How does a small helical protein grip a surface where long, positively charged side chains stand among nonpolar patches? Covering such patches releases water, but any charge buried along the way needs a partner. That is the problem posed by this site on lipoprotein LprJ from Mycolicibacterium.

The target sequence: MFSRGVKTRVFATAVGVVALTASFGVSPAHADAQDDQFFAIVNDLKIPTTSAEEAGTVGRGVCDALTKGRIEPARTVRGVISQLMNQAGIDKHQAANLVRGAVKVYCPQNAPLVGR

The starting minibinder, 94 residues long: SEDELYRLFNRFLTDPDSPADSDLKFLIQLVVFDALEEGEGYSEEETRALAEDLVAAAERGDLDEMERLARDFLKDNPDLQREADEDFAEARAQ

A model of the two together, with the target as the first chain:
């Protein structure tokens, strides 16, 4: 089992590590206001990302996972946070607030699960 | 067991009659799950007891008591205590 110290080494490799969605039903060619909003949240958290489109892919993936896991909400929330920490190499505060930001922007109906 | 802890949180998160703020519910989960992830020195029974105490304090809106409970529980683990302090500082800023 990995210690918590492992997460601090790799902030620069967050690109493309979260494969939580199978469908980009939305055209990415035009700047999406939601993606821009979420990208700002991601940058404020010091999570390295290359584009608003990449951030949006992650954010919508988080929402999809929370929605699919609604029967076991606490386990699902912990699982998504852990997956983000491991795959993006970020710490718990970054991951937890990334999840809160994604819910605020893309799926506010899930706010009770994450405190927003 | 962890299953019992998740059942507690699932009920707590989804109870429409719970007086606790959803921000405080999430805070409890972050603190308790950190204790579970470290694994050594915190039994599941002790962690569940902490969770129940934190829930009761959150239902009273008593953020100071929640922080005291977490700090006391984590006093021998300075890294986790620092993370909990950050969680509580963030909760207070909102």
């Amino acid at each position: 089992m990995f210690s918590r110290g492992v997460k601090t080494r790799v902030f620069a490799t967050a690109v493309g590590v979260v494969a939580l969605t199978a469908s980009f039903g939305v055209s990415p060619a035009h700047a999406d206001a939601q993606d821009d909003q979420f990208f700002a949240i991601v940058n404020d958290l010091k999570i390295p990302t290359t584009s608003a489109e990449e951030a949006g892919t992650v954010g919508r993936g988080v929402c999809d996972a929370l929605t699919k896991g609604r029967i076991e909400p606490a386990r699902t929330v912990r699982g998504v946070i852990s997956q983000l920490m491991n795959q993006a190499g970020i710490d718990k505060h970054q991951a937890a607030n990334l999840v809160r930001g994604a819910v605020k922007v893309y799926c506010p109906q899930n706010a009770p699960l994450v405190g927003r | 067991s962890e299953d019992e802890l998740y059942r507690l949180f699932n009920r707590f998160l989804t109870d429409p009659d719970s007086p606790a703020d959803s921000d405080l519910k999430f805070l409890i989960q972050l603190v308790v799950f950190d204790a579970l992830e470290e694994g050594e020195g915190y039994s599941e029974e002790e962690t569940r007891a902490l969770a129940e105490d934190l829930v009761a304090a959150a239902e009273r809106g008593d953020l100071d008591e929640m922080e005291r409970l977490a700090r006391d529980f984590l006093k021998d683990n300075p890294d986790l205590q620092r993370e909990a302090d950050e969680d509580f500082a963030e909760a207070r800023a909102q």

Every structure and binding effect here is computed, not measured.

Problem: Do F9→H, L80→Y and E86→Q together hurt or help binding?

Solution: They are predicted to hurt badly. In the starting binder, F9 on helix 1 grazes target A74. On helix 5, E86 hydrogen-bonds to target H93, while L80 has no steady partner. The variant cannot be placed reliably on the target, so the cause stays unclear. The starting design remains the current lead.

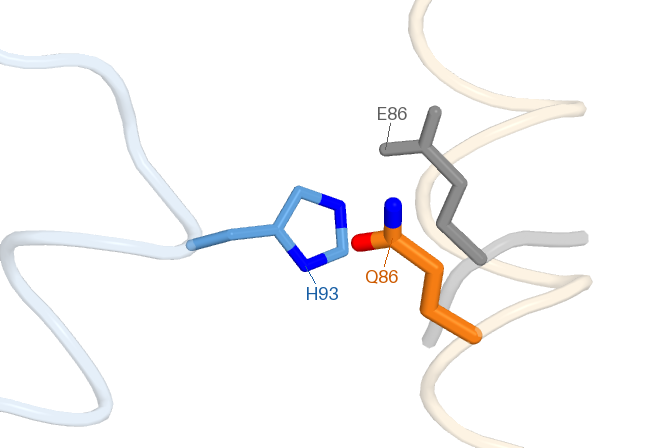
E86→Q near target H93, with the variant overlaid on the earlier pose (old side chain gray, new orange, target residues blue). Dashes in these pictures mark polar contacts in a single prediction; some don't hold up in repeat predictions, and the text doesn't count them.

Problem: Would a variant with D34→E and D87→Q bind more weakly than the current lead, or more strongly?

Solution: More weakly, by prediction. D34 on helix 2 and D87 on helix 5 both form salt bridges with target K92. E34 keeps its bridge, but neutral Q87 loses both the bridge and a hydrogen bond to target H93, making it the likelier culprit.

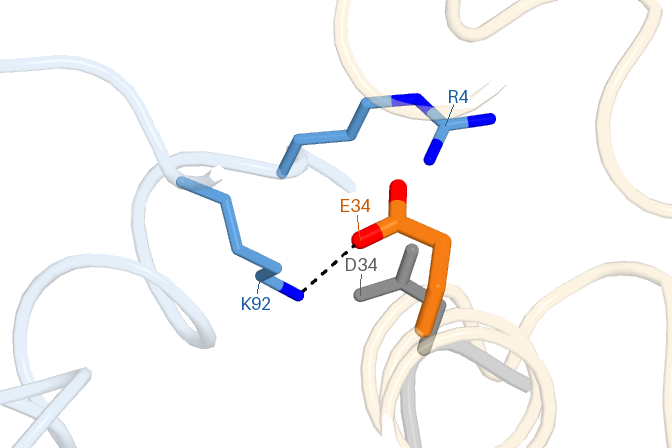
D34→E with target R4 and K92.

Problem: Does a variant with D23→H, E37→Q and L80→Y at least match the current lead?

Solution: No, its predicted binding falls short. Helix 2 gives up salt bridges from D23 to target R100 and from E37 to target R78, while Y80 finds no steady contact. Losing those charge pairs probably explains the decline.

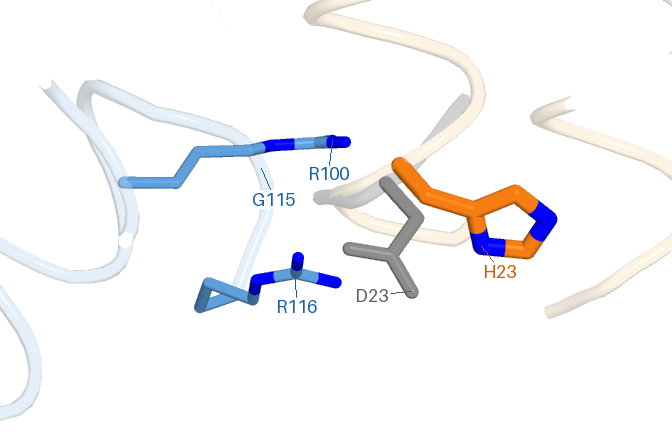
D23→H with target R100, G115 and R116.

Problem: Does F26→E make the association less stable?

Solution: Yes, far less stable in the model. From helix 2, F26 nestles against target I81, A96, R100 and V114. With glutamate there, no reliable pose emerges. This largely nonpolar pocket apparently suits an aromatic ring much better than a charge, even with arginine nearby.

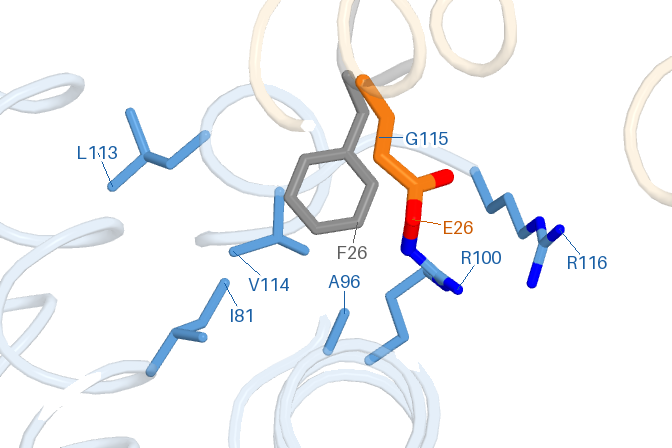
F26→E with target I81, A96, R100 and V114.

Problem: How do L13→I, I28→V and G61→K change affinity?

Solution: They raise predicted affinity, and this variant becomes the current lead. On helix 1, I13 keeps leucine's contact with target A74 and adds target L113. Positions 28 (helix 2) and 61 (a loop) have no steady target contact before or after. The extra nonpolar packing is a plausible cause, though no replacement is tested alone.

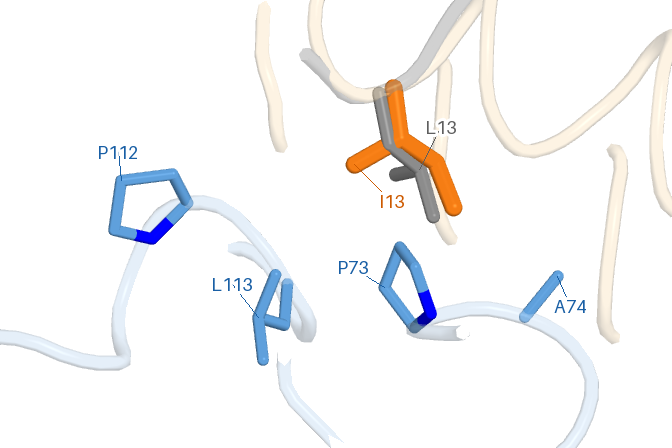
L13→I with target P73, A74, P112 and L113.

Problem: Briefly, what do Y6→E and N10→M do to binding?

Solution: They sharply impair modelled binding. On helix 1, Y6 lies against target A74, R75 and R78. E6 finds backbone hydrogen bonds but lets go of target R78. M10 reaches target I71, yet lacks asparagine's hydrogen bond to the target's A74 backbone. The new contacts seem a poor trade.

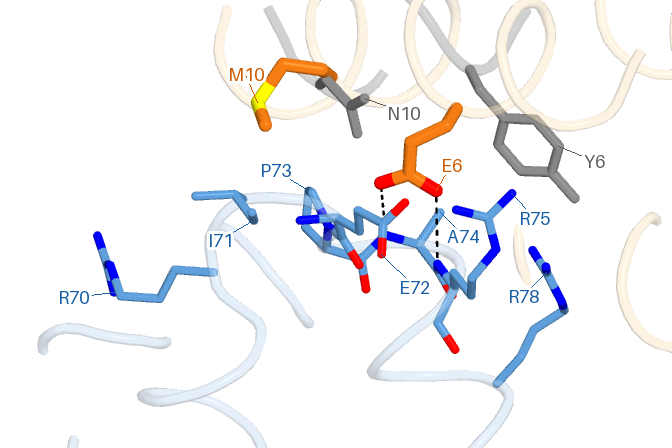
Y6→E and N10→M with target R70 through R75, and R78.

Problem: Do L30→I, F33→D and E86→I hurt or help?

Solution: They are predicted to hurt. On helix 2, D33 gains salt bridges to target R78 and K92, but the ring that rested against that arginine is gone, and I30 loses target A96. I86 still touches target H93. Added charge pairs apparently cannot make up for the lost nonpolar packing.

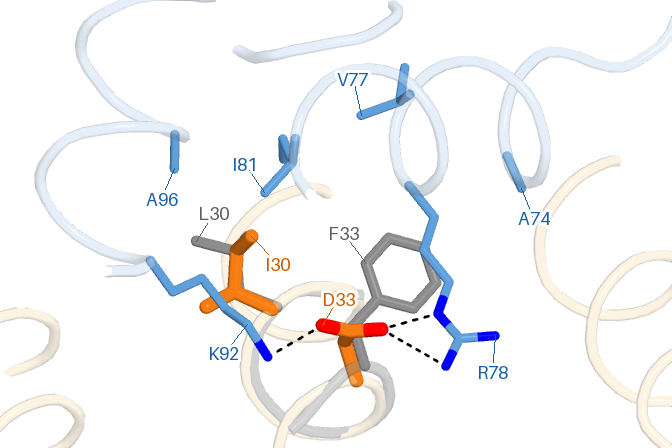
F33→D and L30→I with target V77, R78, K92 and A96.

Problem: Would the E86→A variant bind more weakly or more strongly?

Solution: Probably neither: the predictions are roughly equal, and the current lead stays. Alanine gives up contact with target H93 but also removes a negative charge near target D91. These effects may cancel, or both may be small.

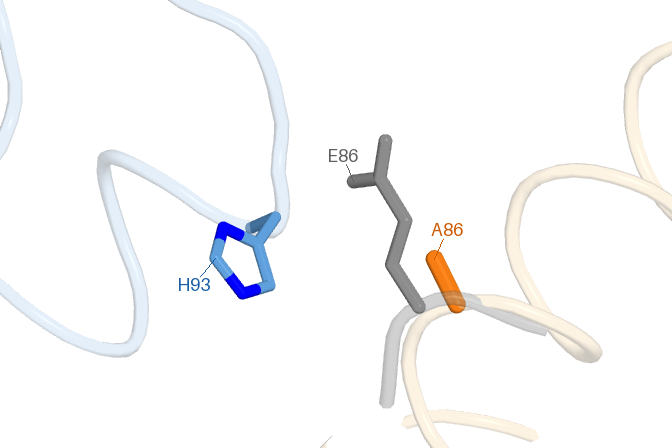
E86→A with target H93.

Problem: Is a variant with N10→W, I13→G and Q29→F at least as good as the current lead?

Solution: No, it is predicted to fall far short. W10 loses the hydrogen bond to the target's A74 backbone, and G13 abandons packing against target A74 and L113. Glycine may also loosen helix 1. On helix 2, F29 gains contact with target V77 and R78 without rescuing the combination.

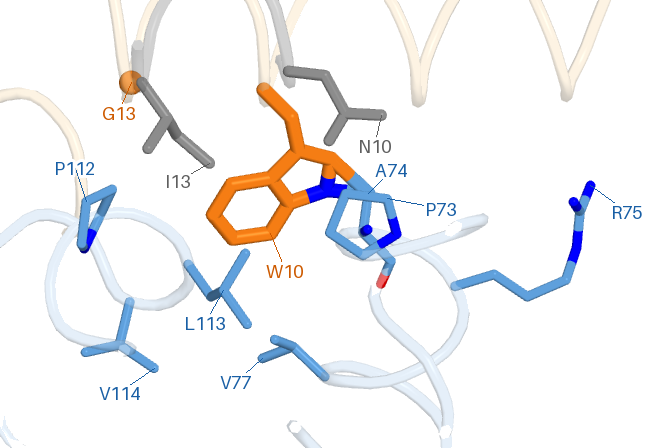
N10→W and I13→G near target P73, A74 and L113, with the old binder overlaid on the new pose.

Problem: Do L30→I, E38→Q and E83→K destabilize the association?

Solution: Yes, greatly, in the model. I30 keeps target A96 but loses target K92, while position 38 on helix 2 stays off the interface. On helix 5, K83 gains contact with target H93 but puts a positive charge near target K92. Repulsion and altered packing could both contribute.

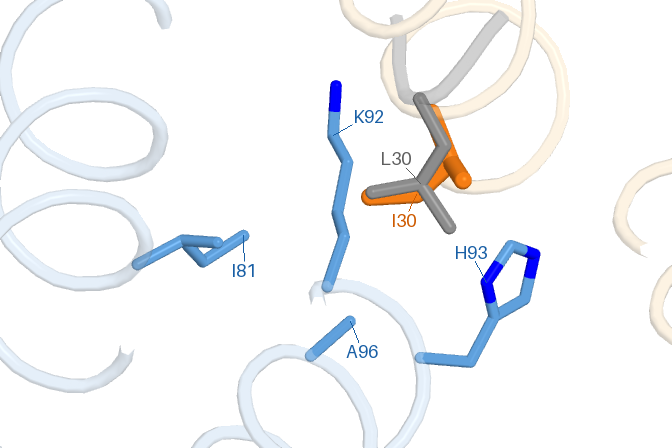
L30→I with target I81, K92, H93 and A96.

Problem: How do S22→H and Q29→L change affinity?

Solution: They are expected to raise it, and both enter the current lead. On helix 2, serine only brushes target P112 and G115, whereas the larger H22 rests against them. L29, like glutamine, merely skims target A74 and L113. Histidine makes the visible gain, but leucine's preference for helices could matter too.

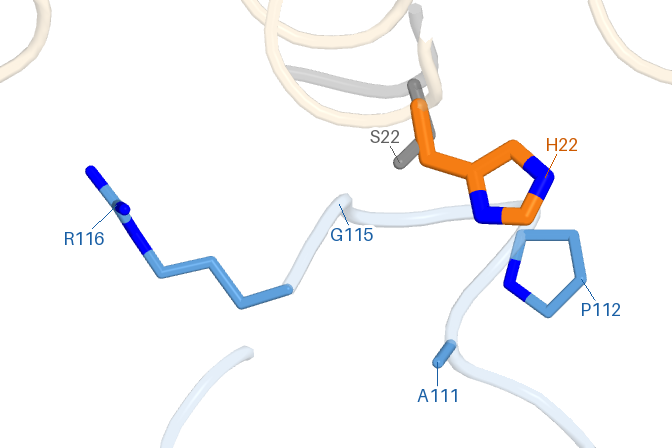
S22→H with target A111, P112, G115 and R116.

Problem: In short, what do N10→Y, E86→S and E90→G do to binding?

Solution: They impair predicted binding. Y10 touches target I71 and P73 but forfeits hydrogen bonds to target E72 and A74. On helix 5, G90 loses those to target H93 and N97, while position 86 remains marginal. The missing hydrogen bonds are a likely cause.

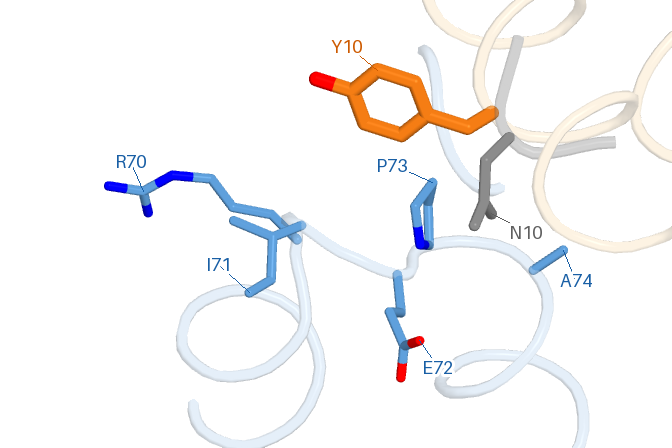
N10→Y with target R70 through A74.

Problem: Do L30→Y, E90→L and Q94→N hurt or help?

Solution: They hurt severely, by prediction. Y30 reaches target I81 but leaves target A96, and L90 cannot keep glutamate's hydrogen bonds. At the binder's tail, N94 loses only a glancing contact with target R116. Tyrosine may be too bulky here, though its effect cannot be separated from the others.

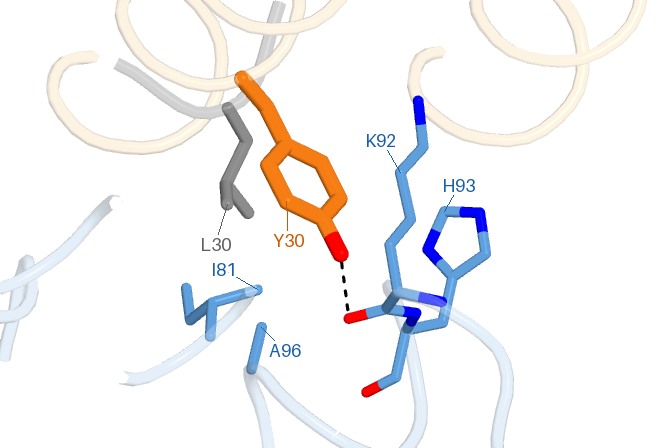
L30→Y with target I81, K92, H93 and A96.

Problem: Would the A35→L variant bind more weakly or more strongly?

Solution: More strongly, according to the model, and it becomes the current lead. Neither side chain at this helix 2 position steadily touches the target, so direct contacts do not explain the gain. Binder E83 does recover a salt bridge to target K92, present in the starting design. Leucine may help by settling the binder's own helices.

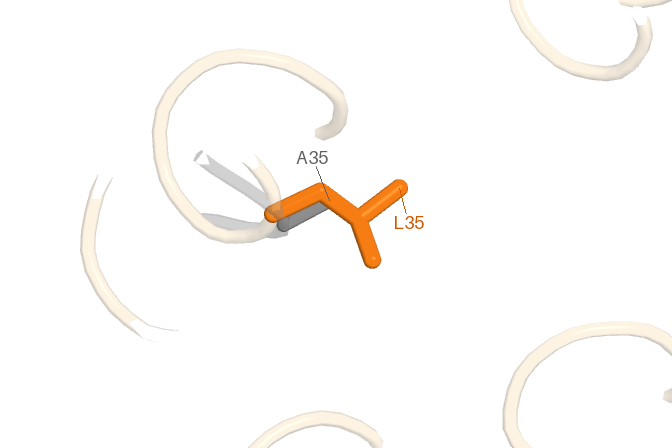
A35→L, with no target residue close enough to draw.

Problem: Does the D87→G variant clear the bar set by the current lead?

Solution: No, its computed binding falls short. Glycine removes the salt bridge to target K92, and the bridge from binder E83 disappears too. This suggests that the acidic cluster around that lysine matters, although glycine could also weaken helix 5.

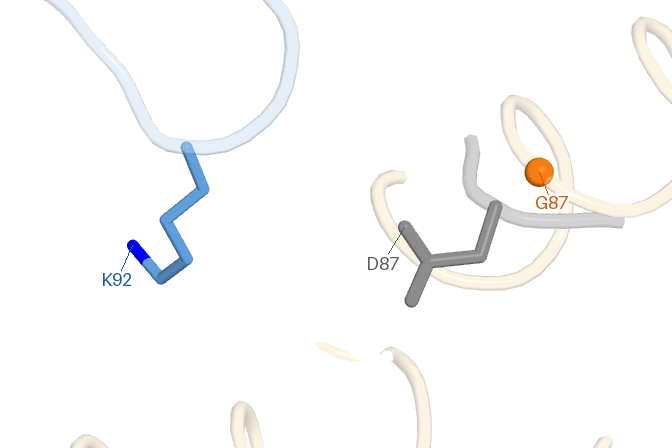
D87→G with target K92.

Problem: Does H22→D make the association less stable?

Solution: No, predicted stability is about the same, and the current lead keeps histidine. D22 still touches target P112 while losing target G115, so neither the ring nor that extra contact appears essential.

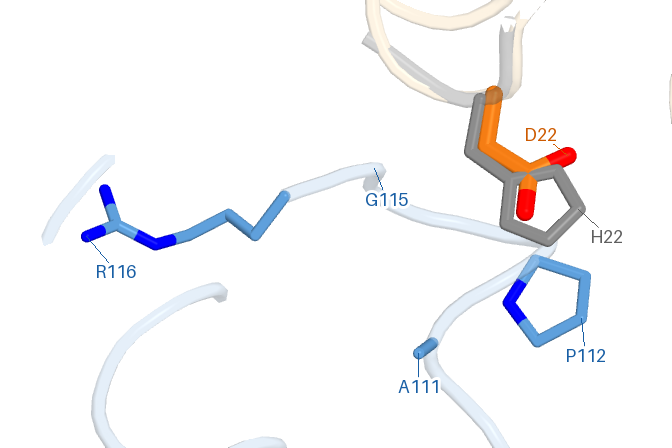
H22→D with target A111, P112, G115 and R116.

Problem: How does F33→Y change affinity?

Solution: It lowers predicted affinity. F33 sits against target V77 and R78. Y33 loses the valine but reaches target I81, S82, M85 and K92, hydrogen-bonding to the serine's backbone. These added contacts do not explain the decline; perhaps stripping water from the hydroxyl costs more than they return.

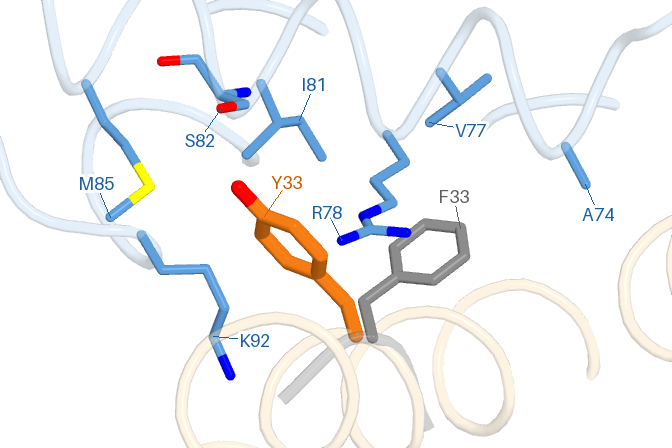
F33→Y with target V77, R78, I81, S82, M85 and K92.

The best design overall carries L13→I, S22→H, I28→V, Q29→L, A35→L and G61→K. It is predicted to bind far better than the start, with a confidently modelled interface.

Its sequence: SEDELYRLFNRFITDPDSPADHDLKFLVLLVVFDLLEEGEGYSEEETRALAEDLVAAAERKDLDEMERLARDFLKDNPDLQREADEDFAEARAQ

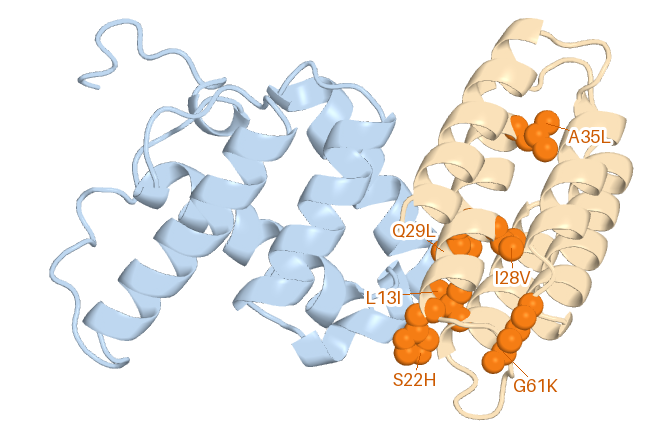
The final complex, with the target pale blue, the binder pale orange and side chains that differ from the start as orange spheres.

For this target, the predictions favor a nonpolar center bordered by acids. The binder's F26 fills the pocket formed by target I81, A96, R100 and V114, supported by leucine at binder position 30, phenylalanine at 33 and isoleucine at 13. Around them, D23 pairs with target R100, E37 with target R78, and D34, E83 and D87 with target K92. Binder Y6, N10 and E90 supply hydrogen bonds that seem worth keeping, though the evidence comes from combined replacements.

Binder positions 22 and 86 tolerate some change, and leucine is favored at 35, away from the interface. The predictions argue against acids at 26 or 33, tyrosine at 33, bulky replacements for N10, and removing the acids that meet the target's arginines and lysine.